# Fitting a minibinder to GMP synthase

A tryptophan in a loop of GMP synthase is the landmark of the site considered here. A 70-residue minibinder rests its N-terminal loop against it, while the binder's first and third helices cover the neighboring surface. All structures and outcomes below are computed predictions, plausible but untested by experiment.

Target sequence: MQQPSETPGFQSRCRTFRRKKPTIPPPPPESHAMPEQSTSLNLIQHHPAEGPGAIDDWAESRGLTLKVFRADLGQLPPAGAAPVIILGGPYEASAGPQWLAEERKWLAASIAQGAPVFAICLGAQLLALSLGGNVRRMARTETGWTTVTFADGRALNVLEWHEDAIDLPPDARLLASSVQCEQQMYAVSSTRVGLQFHPEWNAESVALLNAHFGEESPLPRDQNDNAAYRLVFDWLQATLDEWHAATPRA

Starting binder sequence: MPRRLRDEDTTPEGLRRHYESFIAALDNMVEELDLTPEELAEYERGRSQPNAEEAALLAADVVLRKLKRR

Each trial mutates the incumbent, the best binder so far, and is judged against it.

## Trial 1: R4H

R4H is predicted to leave binding about the same. In the binder's N-terminal loop, R4 lies against target Y91 and forms a salt bridge with target D164. The shorter, mostly neutral histidine gives up both and only grazes target P90 and E163. The salt bridge seems to contribute little, as is common where water competes for charged groups. The starting design remains the incumbent.

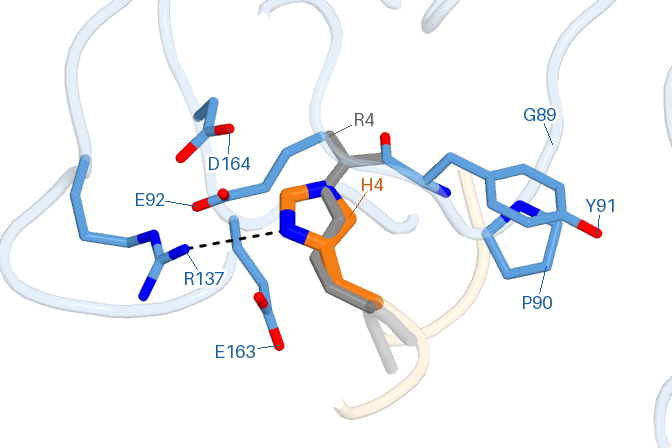
R4H, with the old side chain in gray, the new one in orange and target residues, including Y91, E163 and D164, in blue. In every panel, a dashed line is a polar contact in that particular model; only those that persist from model to model count as bonds in the text.

## Trial 2: L5I

L5I is expected to enhance affinity. At this loop position, both residues make a backbone-to-backbone hydrogen bond with target P90 and rest against target P90 and Y91. The unchanged contacts do not explain the gain, although isoleucine, which branches next to the backbone, may help hold the loop in a suitable shape. L5I is carried forward.

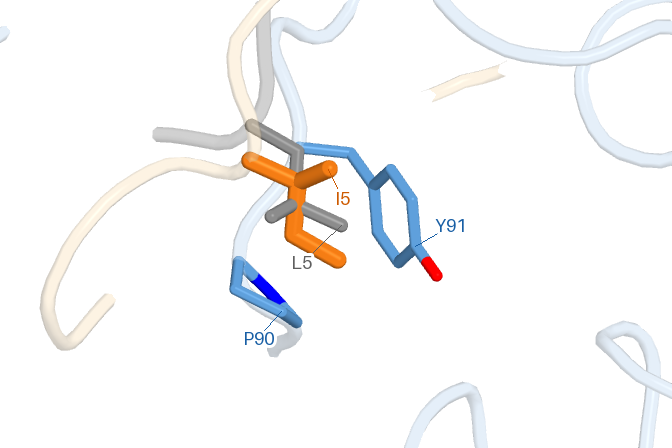
L5I beside target P90 and Y91.

## Trial 3: L26Y

With L26Y, the design is predicted to bind far worse. L26, in the binder's first helix, has only a glancing contact with target L208 in the incumbent. The tyrosine variant cannot be placed reliably on the target, so there are no new contacts to interpret. A large, rigid ring may be hard to accommodate in this version of the binder. Leucine stays.

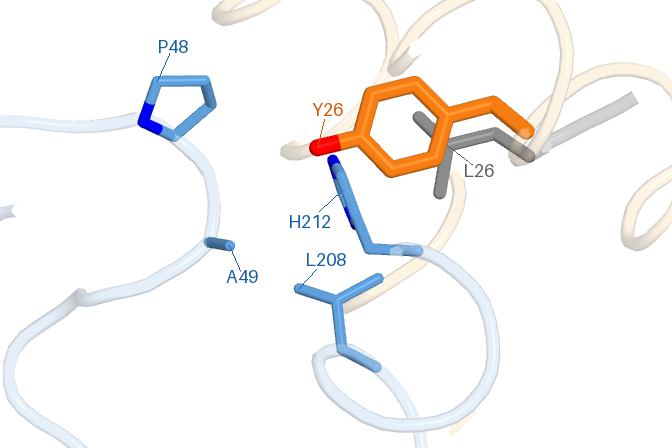
L26Y with target P48, A49, L208 and H212.

## Trial 4: E54T

E54T has no appreciable effect on predicted affinity. Glutamate and threonine alike only brush target L73 from the binder's third helix, which suggests a peripheral position where neither length nor charge matters much. Elsewhere, binder R3 comes near the similarly charged target R137. The mutation is not kept.

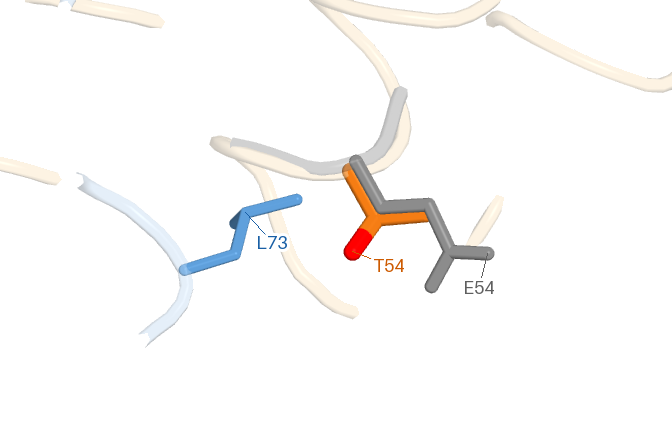
E54T near target L73.

## Trial 5: R3K

The R3K variant is predicted to bind about as well as the incumbent. Arginine at this loop position leans on target W161, whereas lysine leans on target F213. Both have a flexible chain with a positive tip, and one aromatic partner apparently serves as well as the other. The binder retains R3.

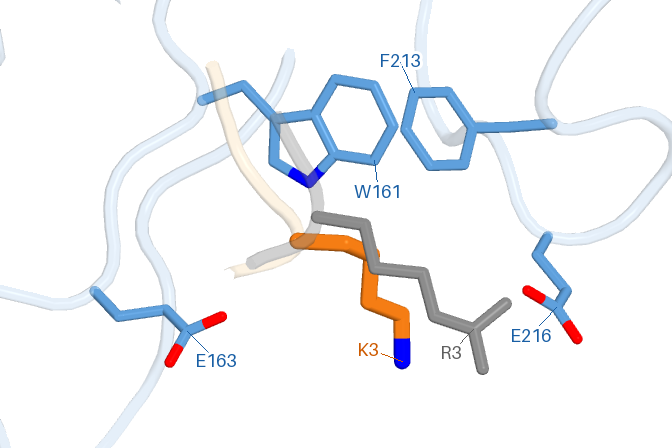
R3K among target W161, E163, F213 and E216.

## Trial 6: L26F

L26F is predicted to impair binding severely. As with tyrosine, replacing the leucine that skims target L208 leaves no trustworthy model of the complex. Phenylalanine has no hydroxyl, so the ring common to both substitutions is the likelier difficulty in this incumbent. The mutation is discarded.

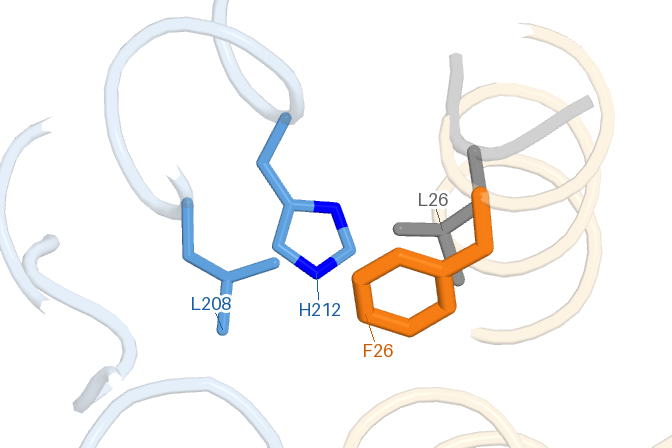
L26F with target L208 and H212.

## Trial 7: M1V+H18S+F22Y

Together, M1V+H18S+F22Y are expected to reduce affinity. At the binder's N-terminus, valine preserves the backbone hydrogen bond to target W161 and the contacts with target E50 and P90. It leaves target G89 and settles against target W161, W201 and F213. In the first helix, the short serine loses the hydrogen bond from H18 to target H47. F22 touches target P48, A49, L208 and H212, but its tyrosine replacement keeps only P48.

Nearby, binder Y19 switches a hydrogen bond from target D72 to target R70, and binder L57 loses contact with that arginine. The helical losses plausibly outweigh the terminal gains, though no single mutation can be blamed. None is kept.

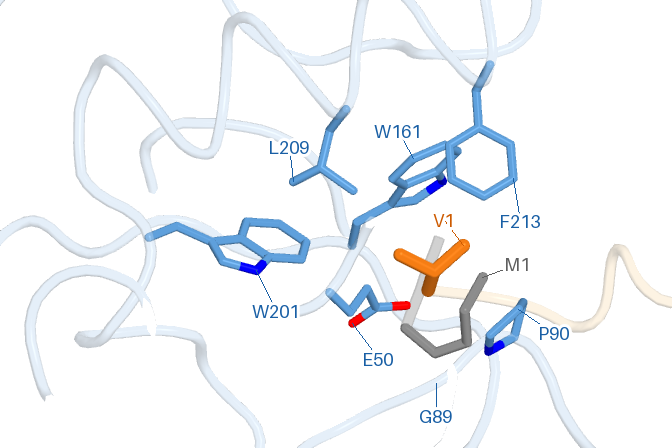
M1V with target residues including E50, P90, W161, W201 and F213.

## Trial 8: L15F

L15F is predicted to impair binding. From the first helix, L15 only just reaches target Y91, P97 and W99, while phenylalanine presses against them. Binder H18 and M29 also gain packing with target H47 and A207, respectively, but binder L57 parts from target R70. The added contacts do not account for the outcome; perhaps the larger ring shifts how the helices sit. The incumbent stands.

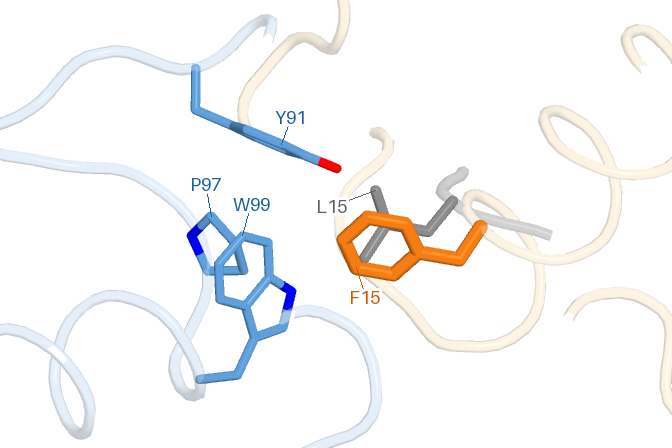
L15F beside target Y91, P97 and W99.

## Trial 9: L57Y

With L57Y, the design is predicted to bind far better. Leucine at this third-helix position contacts only target R70. Tyrosine extends across target Q45, H47, P48, R70, D72 and L73, and forms hydrogen bonds with D72 and the backbone of H47. This patch mixes nonpolar surface with polar groups, which probably explains why a broad ring tipped with a hydroxyl suits it.

In addition, binder D61 gains a salt bridge with target R70 and binder T10 meets target G96, although binder R3 approaches the positive target R137. L57Y joins L5I in the incumbent.

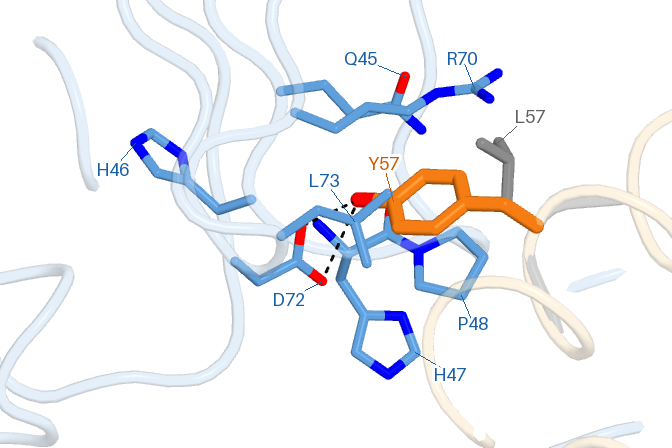
L57Y among target Q45, H47, P48, R70, D72 and L73.

## Trial 10: I5V+A56R+D61Y

The combination I5V+A56R+D61Y is expected to reduce affinity. The smaller valine retains the loop's backbone hydrogen bond to target P90 and its contact with target Y91, but no longer packs against the proline. In the third helix, arginine makes no more of target P48 than the faint contact A56 already has. Tyrosine at position 61 removes the salt bridge to target R70 and finds no lasting partner. Binder F22 also loses target H47. Lost packing and lost charge pairing could both contribute, and the set is dropped.

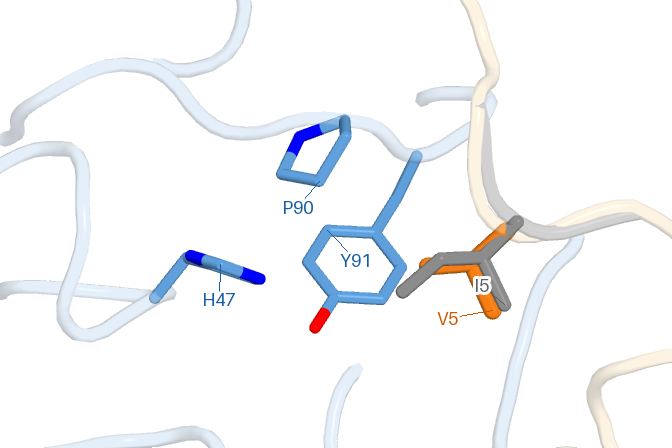
I5V with target H47, P90 and Y91.

## Trial 11: P2Y+R3W+M29Y

P2Y+R3W+M29Y is predicted to improve binding. In the incumbent, binder R3 lies by target Y91 and forms a salt bridge with target E92, close to the like charge of target R137. Tryptophan instead occupies a largely aromatic and nonpolar pocket lined by target H47, E50, P90, W161, L209, H212 and F213, and makes a hydrogen bond to E50.

Binder Y2 keeps the proline's contact with target E163 but not with target W161. Binder M1 leaves target E50 and P90, gives up its backbone hydrogen bond to W161, and moves to target E216 and P218. In the first helix, Y29 rests on target A211 just as methionine does.

The tryptophan is the most conspicuous change, but this trial cannot assign it the credit. All three mutations are carried forward.

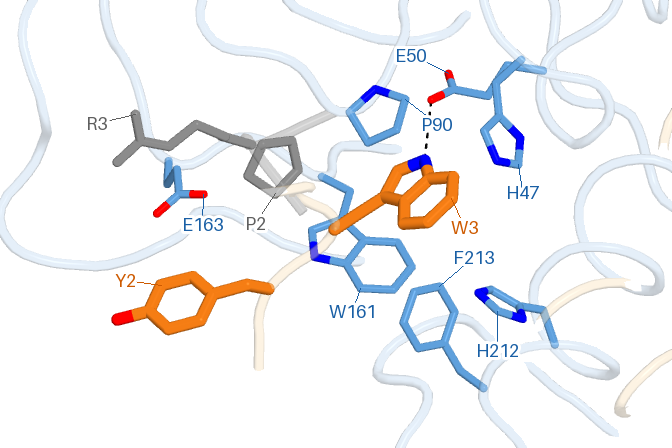
R3W and P2Y, with the old binder laid onto the new pose, near target residues including E50, W161, E163 and F213.

## Trial 12: Y19L

Predicted affinity is essentially unchanged by Y19L. In the first helix, Y19 contacts target H47 and P48 and forms hydrogen bonds with target D72 and Y91. Leucine keeps only P48, against which binder A56 now also settles. The hydrogen bonds may do little more than repay the cost of removing water from the polar groups. The incumbent keeps Y19.

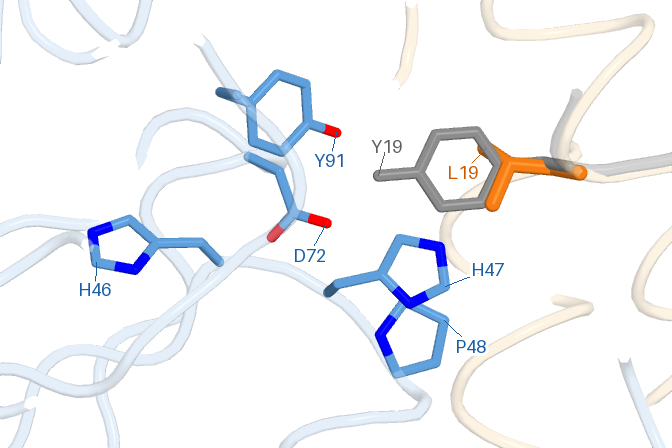
Y19L with target H47, P48, D72 and Y91.

## Trial 13: L26Y

In the present incumbent, L26Y is expected to leave affinity about the same. Tyrosine maintains leucine's contact with target L208, forms a hydrogen bond to its backbone and reaches target A211. Binder S21 gains a hydrogen bond to target H212, while binder W3, D7 and F22 lose packing with target H212, E92 and P48, respectively. Gains and losses appear to cancel, and L26 stays.

The same mutation carries a large predicted penalty in trial 3. The mutations adopted since then may anchor or position the binder so that it can accept the ring, a reminder that a substitution's effect depends on its background.

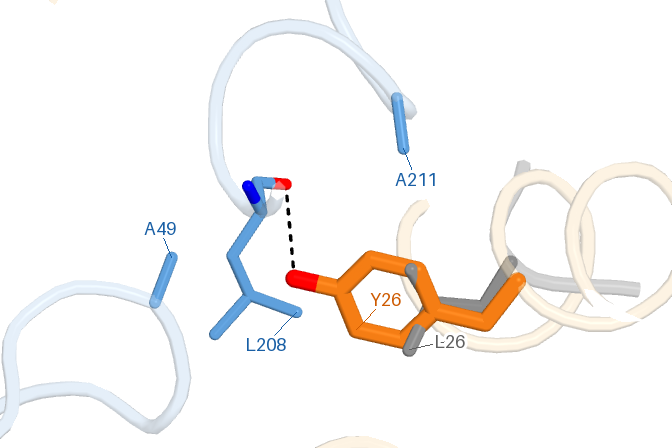
L26Y beside target A49, L208 and A211.

## Trial 14: W3M+H18K+K68H

The W3M+H18K+K68H variant is predicted to bind worse. Of the pocket around binder W3, methionine touches only target F213, and the hydrogen bond to target E50 disappears. Binder M1 also withdraws from target E216 and P218. In the first helix, lysine fails to replace the hydrogen bond from H18 to target H47. In the third, histidine loses the salt bridge from K68 to target D57 and scarcely reaches target E204. Separate regions lose polar partners at once, so the cost cannot be apportioned. The incumbent is retained.

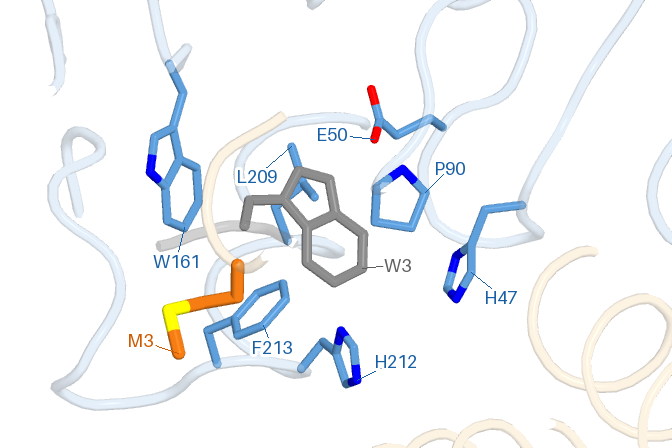
W3M with target residues including H47, E50, W161 and F213.

## Trial 15: W3R

W3R is predicted to make little difference to binding. Arginine replaces tryptophan's hydrogen bond to target E50 with a salt bridge and lies against target W161, W201 and F213. It also forms hydrogen bonds with target H198 and the W161 backbone. Binder R6, meanwhile, loses both its salt bridge with target E163 and its proximity to the positive target R137.

A flat, positive guanidinium group plausibly suits an aromatic pocket containing a glutamate about as well as an indole does. This reversal also suggests that the gain in trial 11 does not require tryptophan, and may owe something to P2Y, M29Y or both. W3 remains.

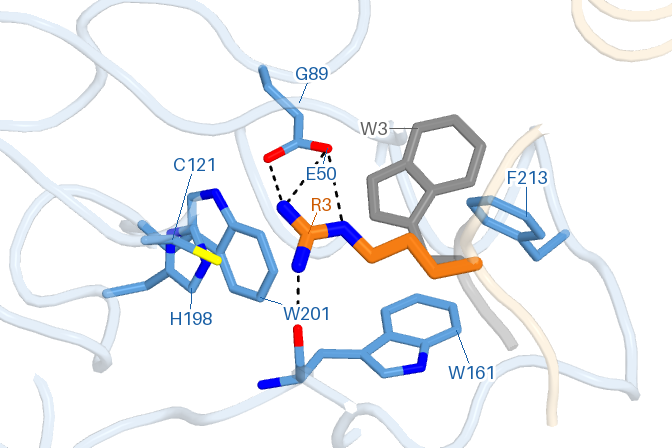
W3R among target E50, W161, H198, W201 and F213.

## The final design and what the target favors

The best design is the incumbent from trial 11, carrying P2Y+R3W+L5I+M29Y+L57Y. It is predicted to bind far better than the start, and its interface is modelled with confidence.

Final binder sequence: MYWRIRDEDTTPEGLRRHYESFIAALDNYVEELDLTPEELAEYERGRSQPNAEEAAYLAADVVLRKLKRR

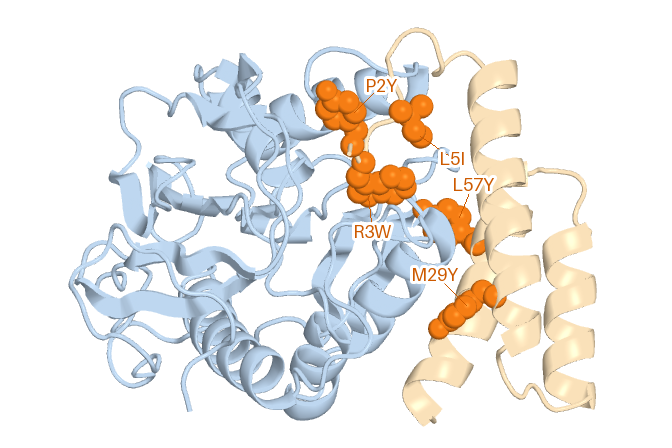
The final complex, with the target in pale blue, the binder in pale orange and side chains that differ from the start as orange spheres.

The predictions most clearly favor tyrosine at binder position 57, where it combines broad packing with hydrogen bonds to target H47 and D72. In the N-terminal loop, they favor isoleucine at position 5, against target P90 and Y91. Position 3 accepts tryptophan or arginine, both large, flat-ended hydrogen-bond donors that can reach target E50 and W161. Tyrosines at positions 2 and 29 belong to the favored combination, though their separate contributions are unknown.

Along the binder's helices, the predictions support keeping H18 as a hydrogen-bond partner for target H47, F22 as a nonpolar ring by target P48 and H212, and D61 and K68 as charge partners for target R70 and D57. That evidence comes only from combined mutations. Binder positions 4, 19 and 54 tolerate the substitutions tried. Leucine is the safer choice at positions 15 and 26: phenylalanine at 15 is expected to reduce affinity despite closer packing, and an aromatic ring at 26 is predicted to be neutral at best and severely damaging at worst, depending on the rest of the binder.